Designing a minibinder against oak BIR2

How can a small protein hold a surface made of exposed strand edges, oily side chains and scattered charges? Backbone groups need hydrogen-bond partners, nonpolar groups need cover, and a charge taken out of water needs compensation. Our target is the inactive LRR receptor-like serine/threonine-protein kinase BIR2 from Quercus, possibly just one domain of it. All structures and effects on binding here are a model's predictions, presumably sensible but never measured.

The target sequence: MAHGTRLAIALVHIFTWSFLYILEMSNGHESDMYCLRSIKESIQDPHNHFKHSWDFSNREEGFFCNFVGVHCEMPDSAVERRISNIDLRSKELKGNFPREIKNCSFLTHLDLSGNELSGTIPSDIFDFLPSLKFLDLSSNNFTGEIPKSVVNCHSLNNLPKAATLGRSQSHSAFYHYRQPKPNDPNL

The starting binder, 65 residues long: SYLYIRIRNGKNVVIIFALETGKGKKIKFYLIDDDDDDDVYVFKDLDDDELKEALEKFLDKANKK

Predicted complex (target, then binder):
Amino acid sequence: MAHGTRLAIALVHIFTWSFLYILEMSNGHESDMYCLRSIKESIQDPHNHFKHSWDFSNREEGFFCNFVGVHCEMPDSAVERRISNIDLRSKELKGNFPREIKNCSFLTHLDLSGNELSGTIPSDIFDFLPSLKFLDLSSNNFTGEIPKSVVNCHSLNNLPKAATLGRSQSHSAFYHYRQPKPNDPNL
Amino acid sequence: SYLYIRIRNGKNVVIIFALETGKGKKIKFYLIDDDDDDDVYVFKDLDDDELKEALEKFLDKANKK
Repeated sequence: MAHGTRLAIALVHIFTWSFLYILEMSNGHESDMYCLRSIKESIQDPHNHFKHSWDFSNREEGFFCNFVGVHCEMPDSAVERRISNIDLRSKELKGNFPREIKNCSFLTHLDLSGNELSGTIPSDIFDFLPSLKFLDLSSNNFTGEIPKSVVNCHSLNNLPKAATLGRSQSHSAFYHYRQPKPNDPNL
Repeated sequence: SYLYIRIRNGKNVVIIFALETGKGKKIKFYLIDDDDDDDVYVFKDLDDDELKEALEKFLDKANKK
């Protein structure tokens, strides 16, 4: 006669593993959602260039991937789509650097250029955005030191994903850069 | 494959650009100063330790301005 205790233990283990798996999925979605919600709450958008699109009343997985300036991808190490690009350039934005962007931990491209953002840039930005390979904070009112954590930027040694991401940009994958400076591959 | 970082630090603009081609990696640091000539540093095929050291020295210079 099989013991009900052995079956109960097996069911607890199966349930525990399922719960842990669900928690991992929830963490990614919740982390990315908190990242975007915090940006919306901390940055001033007086001309409503992006905030009207960032509606958090829909809580379906990946709902924010259609937000203005937001793009998502499936990273190799993830079980769900994660935010890969945030492009809020030239939107007359005010406020400080949105530090809670650290919760967008799979971010590869961040363009906040051409705004009126101010304050300092977090010294540890590259510690919490390890996948970052495009950062444009130019044409703003930022002050202070350039983040020393850039020495820890892993994207200098991990380039294959850049070729894939280029098709998803409004700009060329090879590129891209709206400033008059030449984007010369021979530089 | 690439890395592109552009930041303004007071009067200075710092650009860190890296490009990997079939021939290797090319890395450039730009320190653009409104008052002086621009400083451009060009490196090829640095290993990780060499790159970290070069970048640390560059950032020390950029942050002193």

Each design is compared with the parent sequence, meaning the best one so far. Replaced residues always belong to the binder, and the partners they touch belong to the target.

Problem. Leu3, in the binder's first strand, lies against Lys133, Cys153 and Leu156. What does Leu3→Arg do?

Solution. Predicted binding is much weaker, with no reliable placement of the binder, so the parent stays. A positive charge probably sits poorly between a leucine and a lysine.

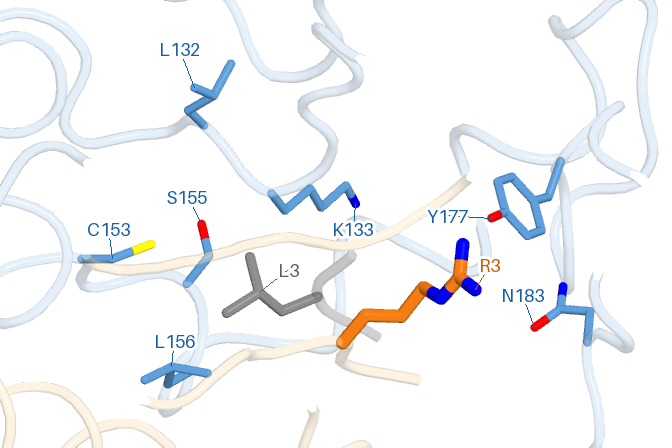
Leu3→Arg near target Lys133, Cys153 and Leu156, with the old side chain gray, the new one orange and target residues blue. The close-ups each come from a single predicted structure, whose polar contacts are dashed; the text follows the consensus of the predictions, so the two can differ.

Problem. Asp38, in the fourth strand, only grazes Lys181. Does Asp38→Glu matter?

Solution. It brings a predicted gain and becomes the parent. Glu38 pairs its backbone with Gln179, adding another hydrogen bond and packing there, while binder Asp33 and Asp37 form salt bridges to target Arg178. The extra methylene may supply the reach to settle this segment.

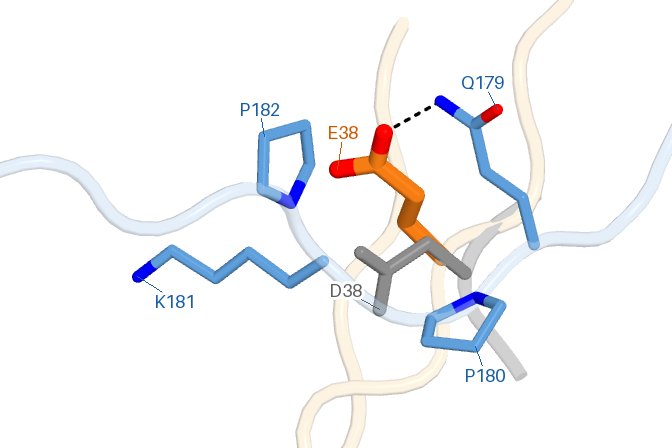
Asp38→Glu beside target Gln179, Lys181 and Pro182.

Problem. Asn9 hydrogen-bonds to the Gly144 backbone and touches Ile146, Leu46 skims Ser172, and helix residue Leu51 rests on Leu156. What follows from Asn9→Tyr, Leu46→Asn and Leu51→Lys?

Solution. The design ranks far lower and has no trustworthy arrangement. Crowding at 9 or charge against the target's leucine could be responsible, but we cannot separate them.

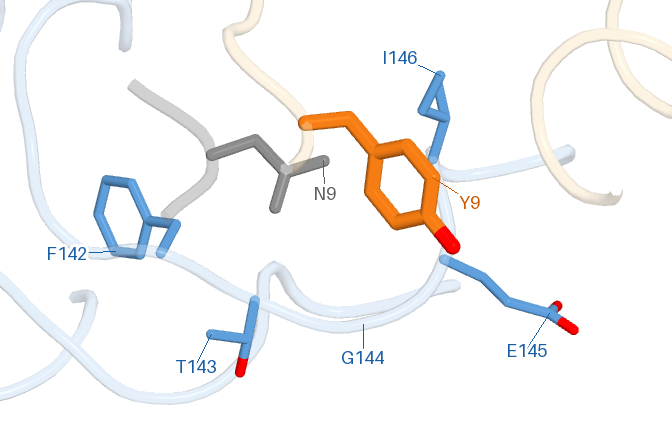
Asn9→Tyr near target Gly144 and Ile146.

Problem. Take the same Asn9, against Gly144 and Ile146. How does Asn9→Thr fare alone?

Solution. It is computed to be favorable and is kept. Thr9 preserves both contacts and adds packing with Phe142, Thr143 and Gly144, although binder Asp45 loses a bond to Ser172. A compact, branched residue probably suits both the strand and the neighboring target loop.

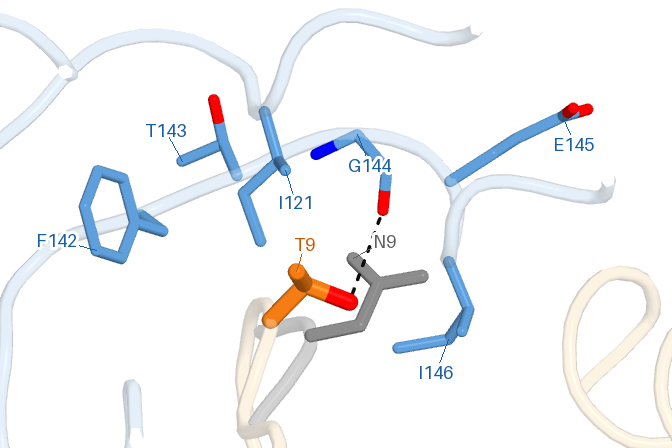
Asn9→Thr among target Phe142, Thr143, Gly144 and Ile146.

Problem. Arg8 touches Ser138 and bonds to the Asn140 backbone, Gly10 pairs with the Phe142 backbone, and Glu20 meets Pro160. What about Arg8→Gln, Gly10→Asp and Glu20→Gly?

Solution. This design scores above the parent, and all three replacements carry forward. Gln8 bonds to the Ser139 backbone instead. Asp10 keeps the pairing, touches Thr143 and bonds to Gly144, as binder Thr9 lets go of Phe142 and Gly144. Gly20 makes little contact. A better polar fit to the loop is plausible, though the credit cannot be divided.

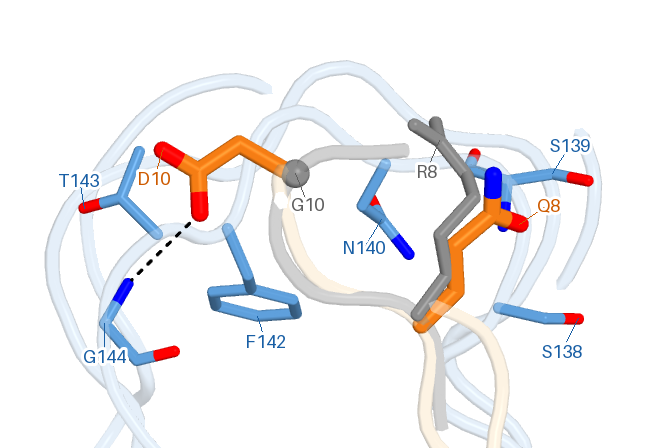
Arg8→Gln and Gly10→Asp along target Ser138 to Gly144.

Problem. Glu38 holds Gln179 and Pro182, Phe43 lies on Phe174, and helix residue Asn63 touches Glu145 and bonds to the Ile146 backbone. Where do Glu38→Ser, Phe43→Leu and Asn63→Tyr lead?

Solution. They give a large predicted loss. Tyr63 keeps the old contacts, but the binder moves, Ser38 and Leu43 find no lasting partners, and its Asp33 and Asp36 release Arg178 and Lys181. Loosening around the fourth strand is the likely cost.

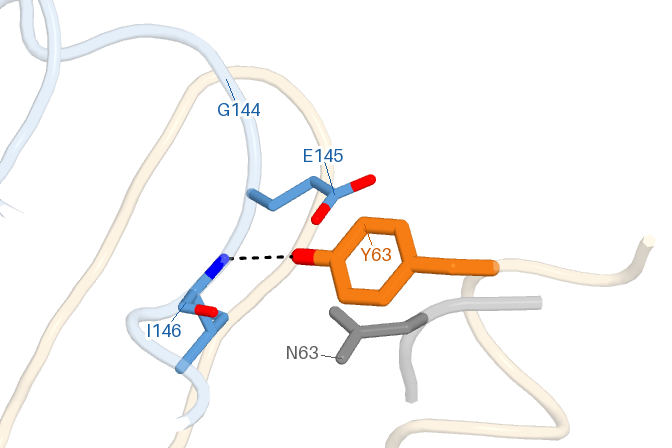
Asn63→Tyr beside target Glu145 and Ile146.

Problem. Asp10 engages Phe142 through Gly144, Asp36 pairs with the Lys181 backbone, and Lys65 sits near the similarly charged Arg178. What do Asp10→Ile, Asp36→Trp and Lys65→Glu achieve?

Solution. Together they are computed to be strongly unfavorable, leaving the binder's position uncertain. Any relief of repulsion may be outweighed by putting hydrophobic groups in two polar loops.

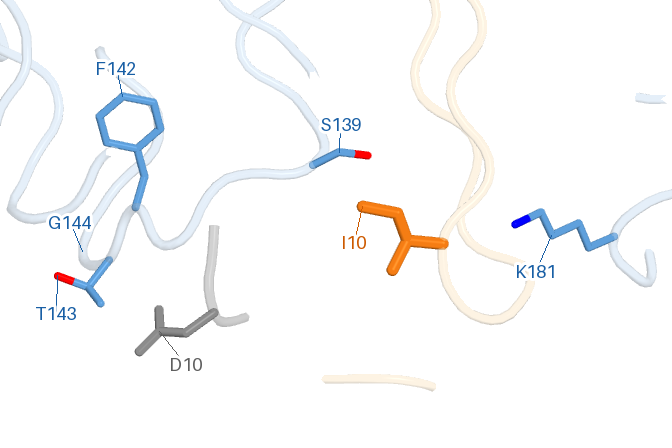
Asp10→Ile near target Phe142, Thr143 and Gly144.

Problem. Gln8, Asp10 and Asn63 bond to the backbones of Ser139, Gly144 and Ile146, respectively. How do Gln8→Tyr, Asp10→Tyr and Asn63→Lys compare?

Solution. The design scores far below the parent, and no dependable complex emerges. Longer side chains may miss these close backbone partners, but no single replacement can be blamed.

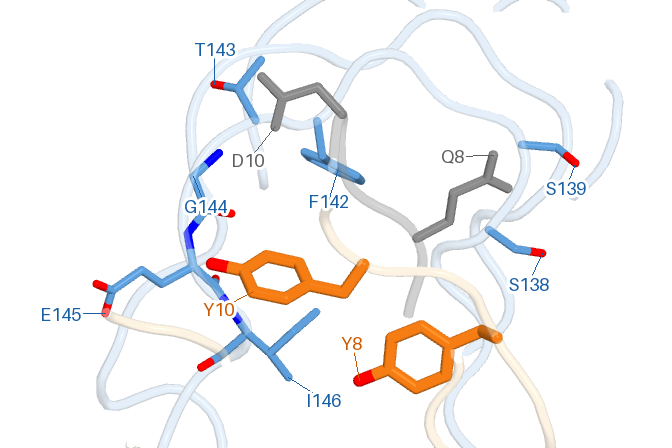
Gln8→Tyr and Asp10→Tyr near target Ser138, Ser139 and Phe142 to Ile146.

Problem. Ala18 brushes Leu159, Asp33 forms a salt bridge with Arg178, and Asn63 holds Glu145 and Ile146. What comes of Ala18→Met, Asp33→Ser and Asn63→Gly?

Solution. Predicted binding is far weaker. Met18 reaches Leu156, but Ser33 has no steady partner and Gly63 hardly meets Glu145. The binder repositions and loses backbone pairing with Gln179 and Lys181, perhaps because two polar anchors go at once.

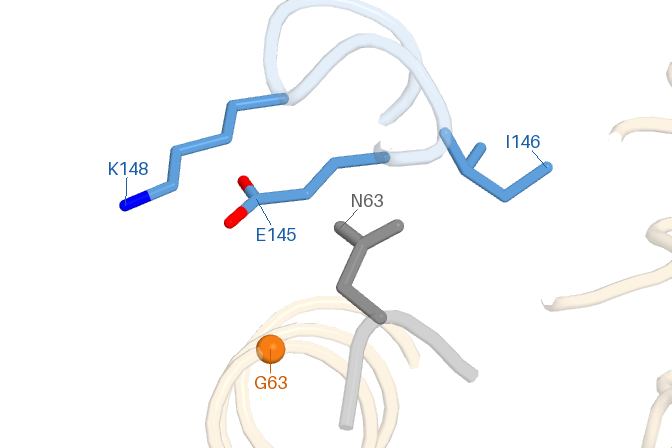
Asn63→Gly near target Glu145, Ile146 and Lys148.

Problem. Lys11 just reaches Gly144, Glu38 bonds to Gln179, and Phe43 covers Phe174. What happens with Lys11→Ala, Glu38→Asp and Phe43→Asp?

Solution. The design ranks much lower. Ala11 remains marginal, both new aspartates lack stable contacts, and the displaced binder loses bonds to His176, Arg178 and Lys181. This agrees with the earlier preference for Glu over Asp at 38, though losing the aromatic ring may also count.

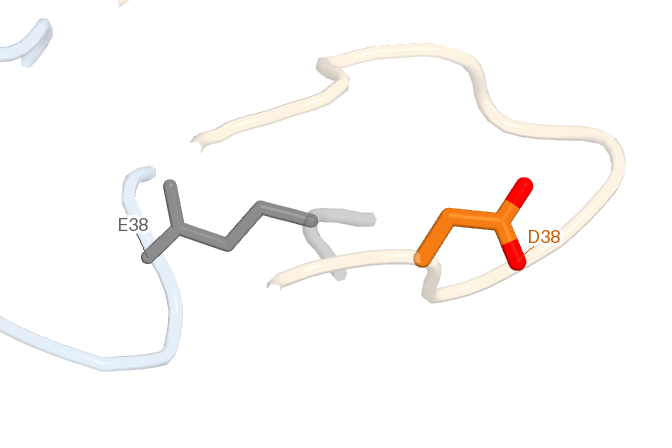
Glu38→Asp, with no target residue near enough to draw.

Problem. Ile5 nestles against Phe126 and Leu135. Arg6 pairs with the backbones of Leu135 and Leu137 and touches Asp136 and Ser138, while Asp48 grazes Asn157. What of Ile5→Asn, Arg6→Val and Asp48→Tyr?

Solution. The predicted loss is large, with no convincing docked structure. An amide facing oily residues is one suspect, and removing the positive charge beside Asp136 is another.

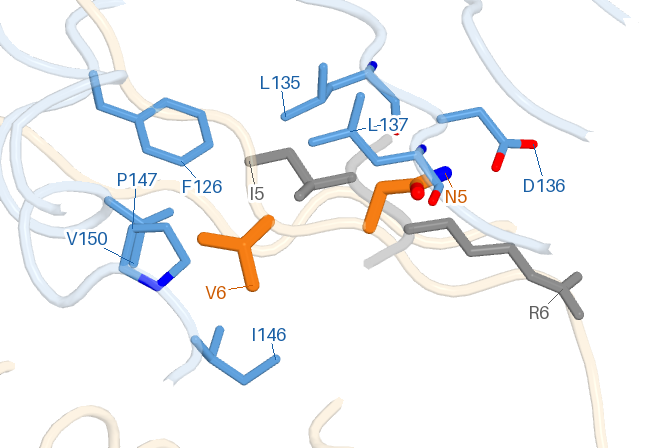
Ile5→Asn and Arg6→Val near target Phe126, Leu135, Asp136 and Leu137.

Problem. Leu3 contacts Lys133 and Leu156, Lys25 lies on Leu159, and Asp45 has no regular partner. How does Leu3→Arg behave alongside Lys25→Ile and Asp45→Pro?

Solution. The design scores below the parent. In a shifted complex, Arg3 bonds to the backbones of Ser155 and Asn158 but sits near positive Lys133. Ile25 touches Asn157 and Leu159, Pro45 stays unengaged, and binder Tyr2 and Asp33 lose their bonds. Arginine can evidently be housed here, though repulsion may still exact a price.

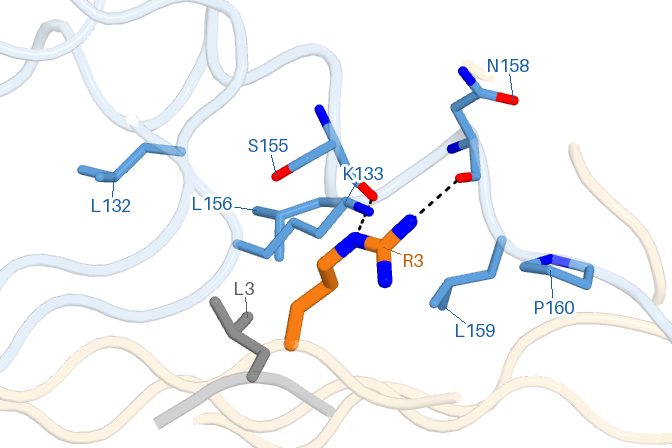
Leu3→Arg among target Lys133, Ser155, Leu156 and Asn158.

Problem. Arg6 pairs with Leu135 and Leu137 and lies over Asp136 and Ser138. What does Arg6→Lys change?

Solution. Predicted binding is about the same, and the parent stays. Lys6 reproduces these contacts, suggesting that either long, positive side chain serves.

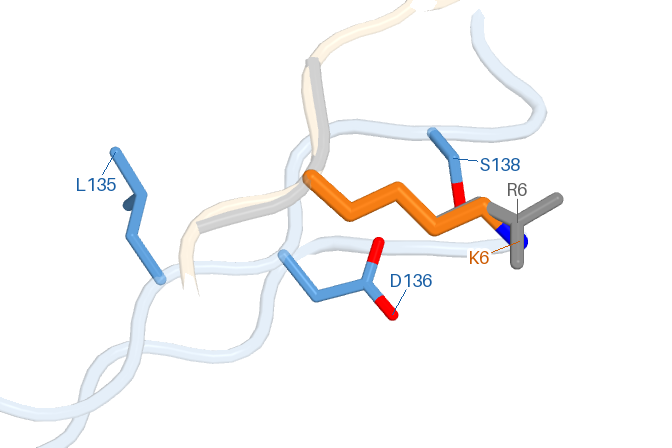
Arg6→Lys beside target Leu135, Asp136 and Ser138.

Problem. Tyr2, just before the first strand, hydrogen-bonds to His109 and leans on Lys133. What is the effect of Tyr2→Leu?

Solution. It is computed to be unfavorable. Leu2 only brushes Lys133 and Leu159. With neither hydroxyl nor ring, it presumably cannot stand in for the bond or the packing.

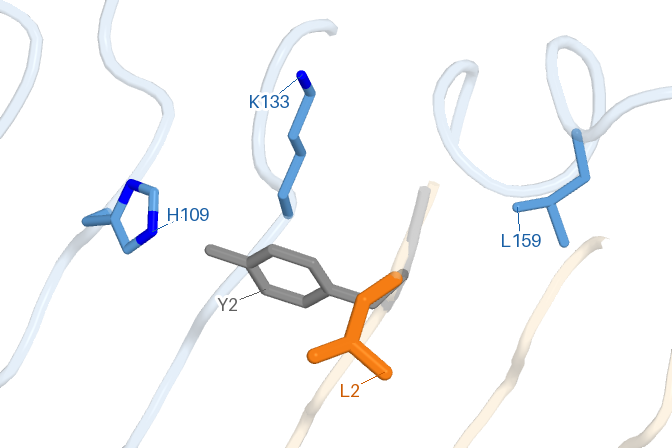
Tyr2→Leu near target His109, Lys133 and Leu159.

Problem. Gln8 engages Ser138 and Ser139, Ile16 touches Val150, and Asp48 skims Asn157. How do Gln8→His, Ile16→Tyr and Asp48→Tyr rank?

Solution. They rank far lower. Tyr48 gains Leu156 and Asn157, but His8 drops the Ser139 bond and Tyr16 loses Val150. The binder also slides, giving up bonds to Arg178, Gln179 and Lys181. The local gain seems too small to offset these losses.

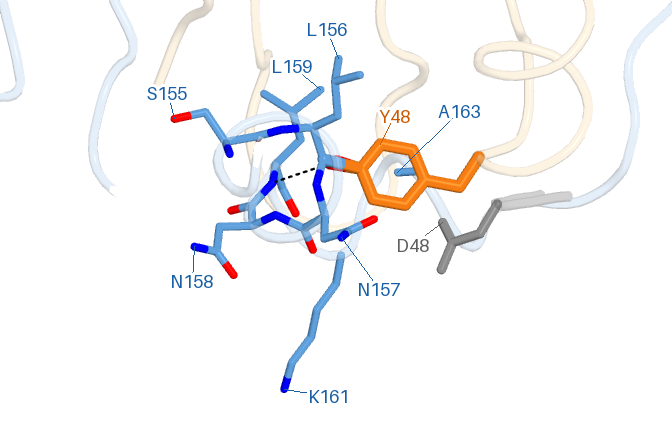
Asp48→Tyr near target Leu156 and Asn157.

Problem. Lys52, on the helix, rests against Val151. What does Lys52→Trp bring?

Solution. Predicted binding is weaker. Trp52 touches only the same valine, while binder Asp39 and Leu59 lose packing with Arg178 and Ile146. The local contacts do not explain this result.

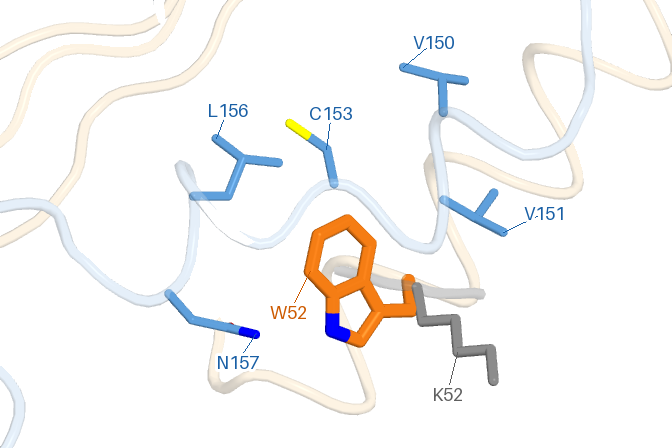
Lys52→Trp near target Val150, Val151 and Leu156.

Problem. Ile5 sits against Phe126 and Leu135. Does Ile5→Val make a difference?

Solution. The design ranks level with the parent, which we retain. Val5 keeps both partners, so branched, nonpolar character probably matters more than one carbon.

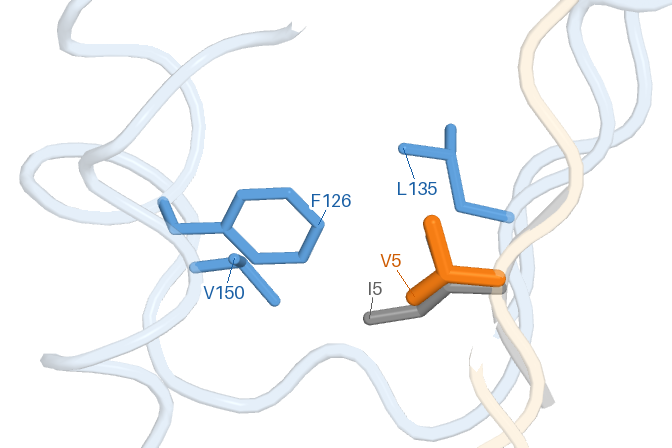
Ile5→Val near target Phe126, Leu135 and Val150.

Problem. Glu38 holds Gln179 and Pro182, Lys44 lightly meets His171 through Ala173, and Leu55 covers Val150 and Val151. What results from Glu38→Tyr, Lys44→Glu and Leu55→Ile?

Solution. The design scores above the parent and takes its place. Tyr38 keeps the Gln179 backbone pairing, spreads over Lys181, Pro182 and Leu187, and bonds to the Leu187 backbone. Glu44 pairs with the Ala173 backbone, and Ile55 touches Val151 and Leu156. Longer strand pairing and broader cover may both contribute.

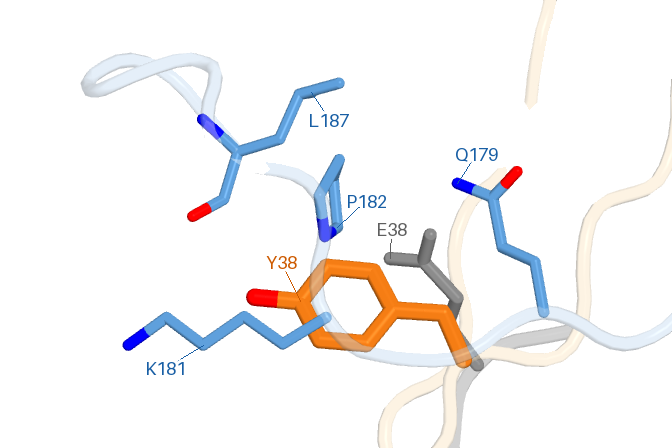
Glu38→Tyr among target Gln179, Lys181, Pro182 and Leu187.

This is the best design overall, with a confidently modelled interface and predicted binding far stronger than at the start. It carries Gln8, Thr9, Asp10, Gly20, Tyr38, Glu44 and Ile55.

Its sequence: SYLYIRIQTDKNVVIIFALGTGKGKKIKFYLIDDDDDYDVYVFEDLDDDELKEAIEKFLDKANKK

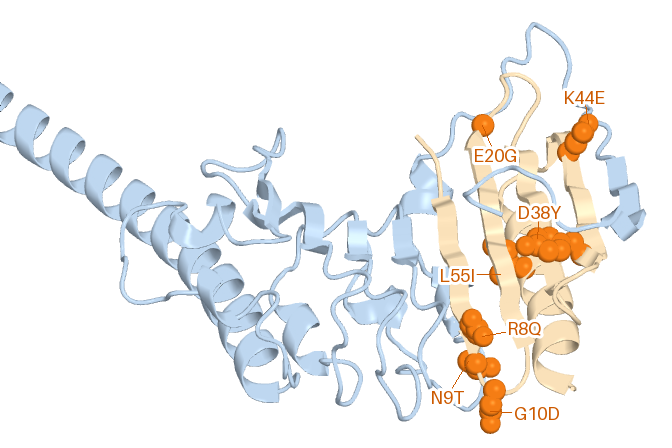
The final complex, with the target pale blue, the binder pale orange and side chains that differ from the start as orange spheres.

What, then, does this target want? The predictions favor two paired binder strands, the first along target Lys133 to Leu137 and the fourth along Ala173 to Gln179. Around the first, they favor Tyr2 reaching His109, nonpolar residues at 3 and 5, Arg or Lys at 6, and modest polar residues at 8 to 10 facing the target's loop.

Around the fourth, they favor a side chain with reach at 38, Glu or Tyr, together with Phe43 against Phe174 and aspartates near Arg178. The binder's helix supplies aliphatic residues at 51, 55 and 59 for target Ile146, Val150, Val151 and Leu156, with Asp60 meeting Lys148 and Asn63 bonding to Ile146.

The predictions disfavor Arg at 3, Leu at 2 and Trp at 52. Less certainly, since these came in combinations, they argue against bulky residues at 8 to 10, a polar residue at 5, and any change that pulls the binder away from target Arg178 to Lys181.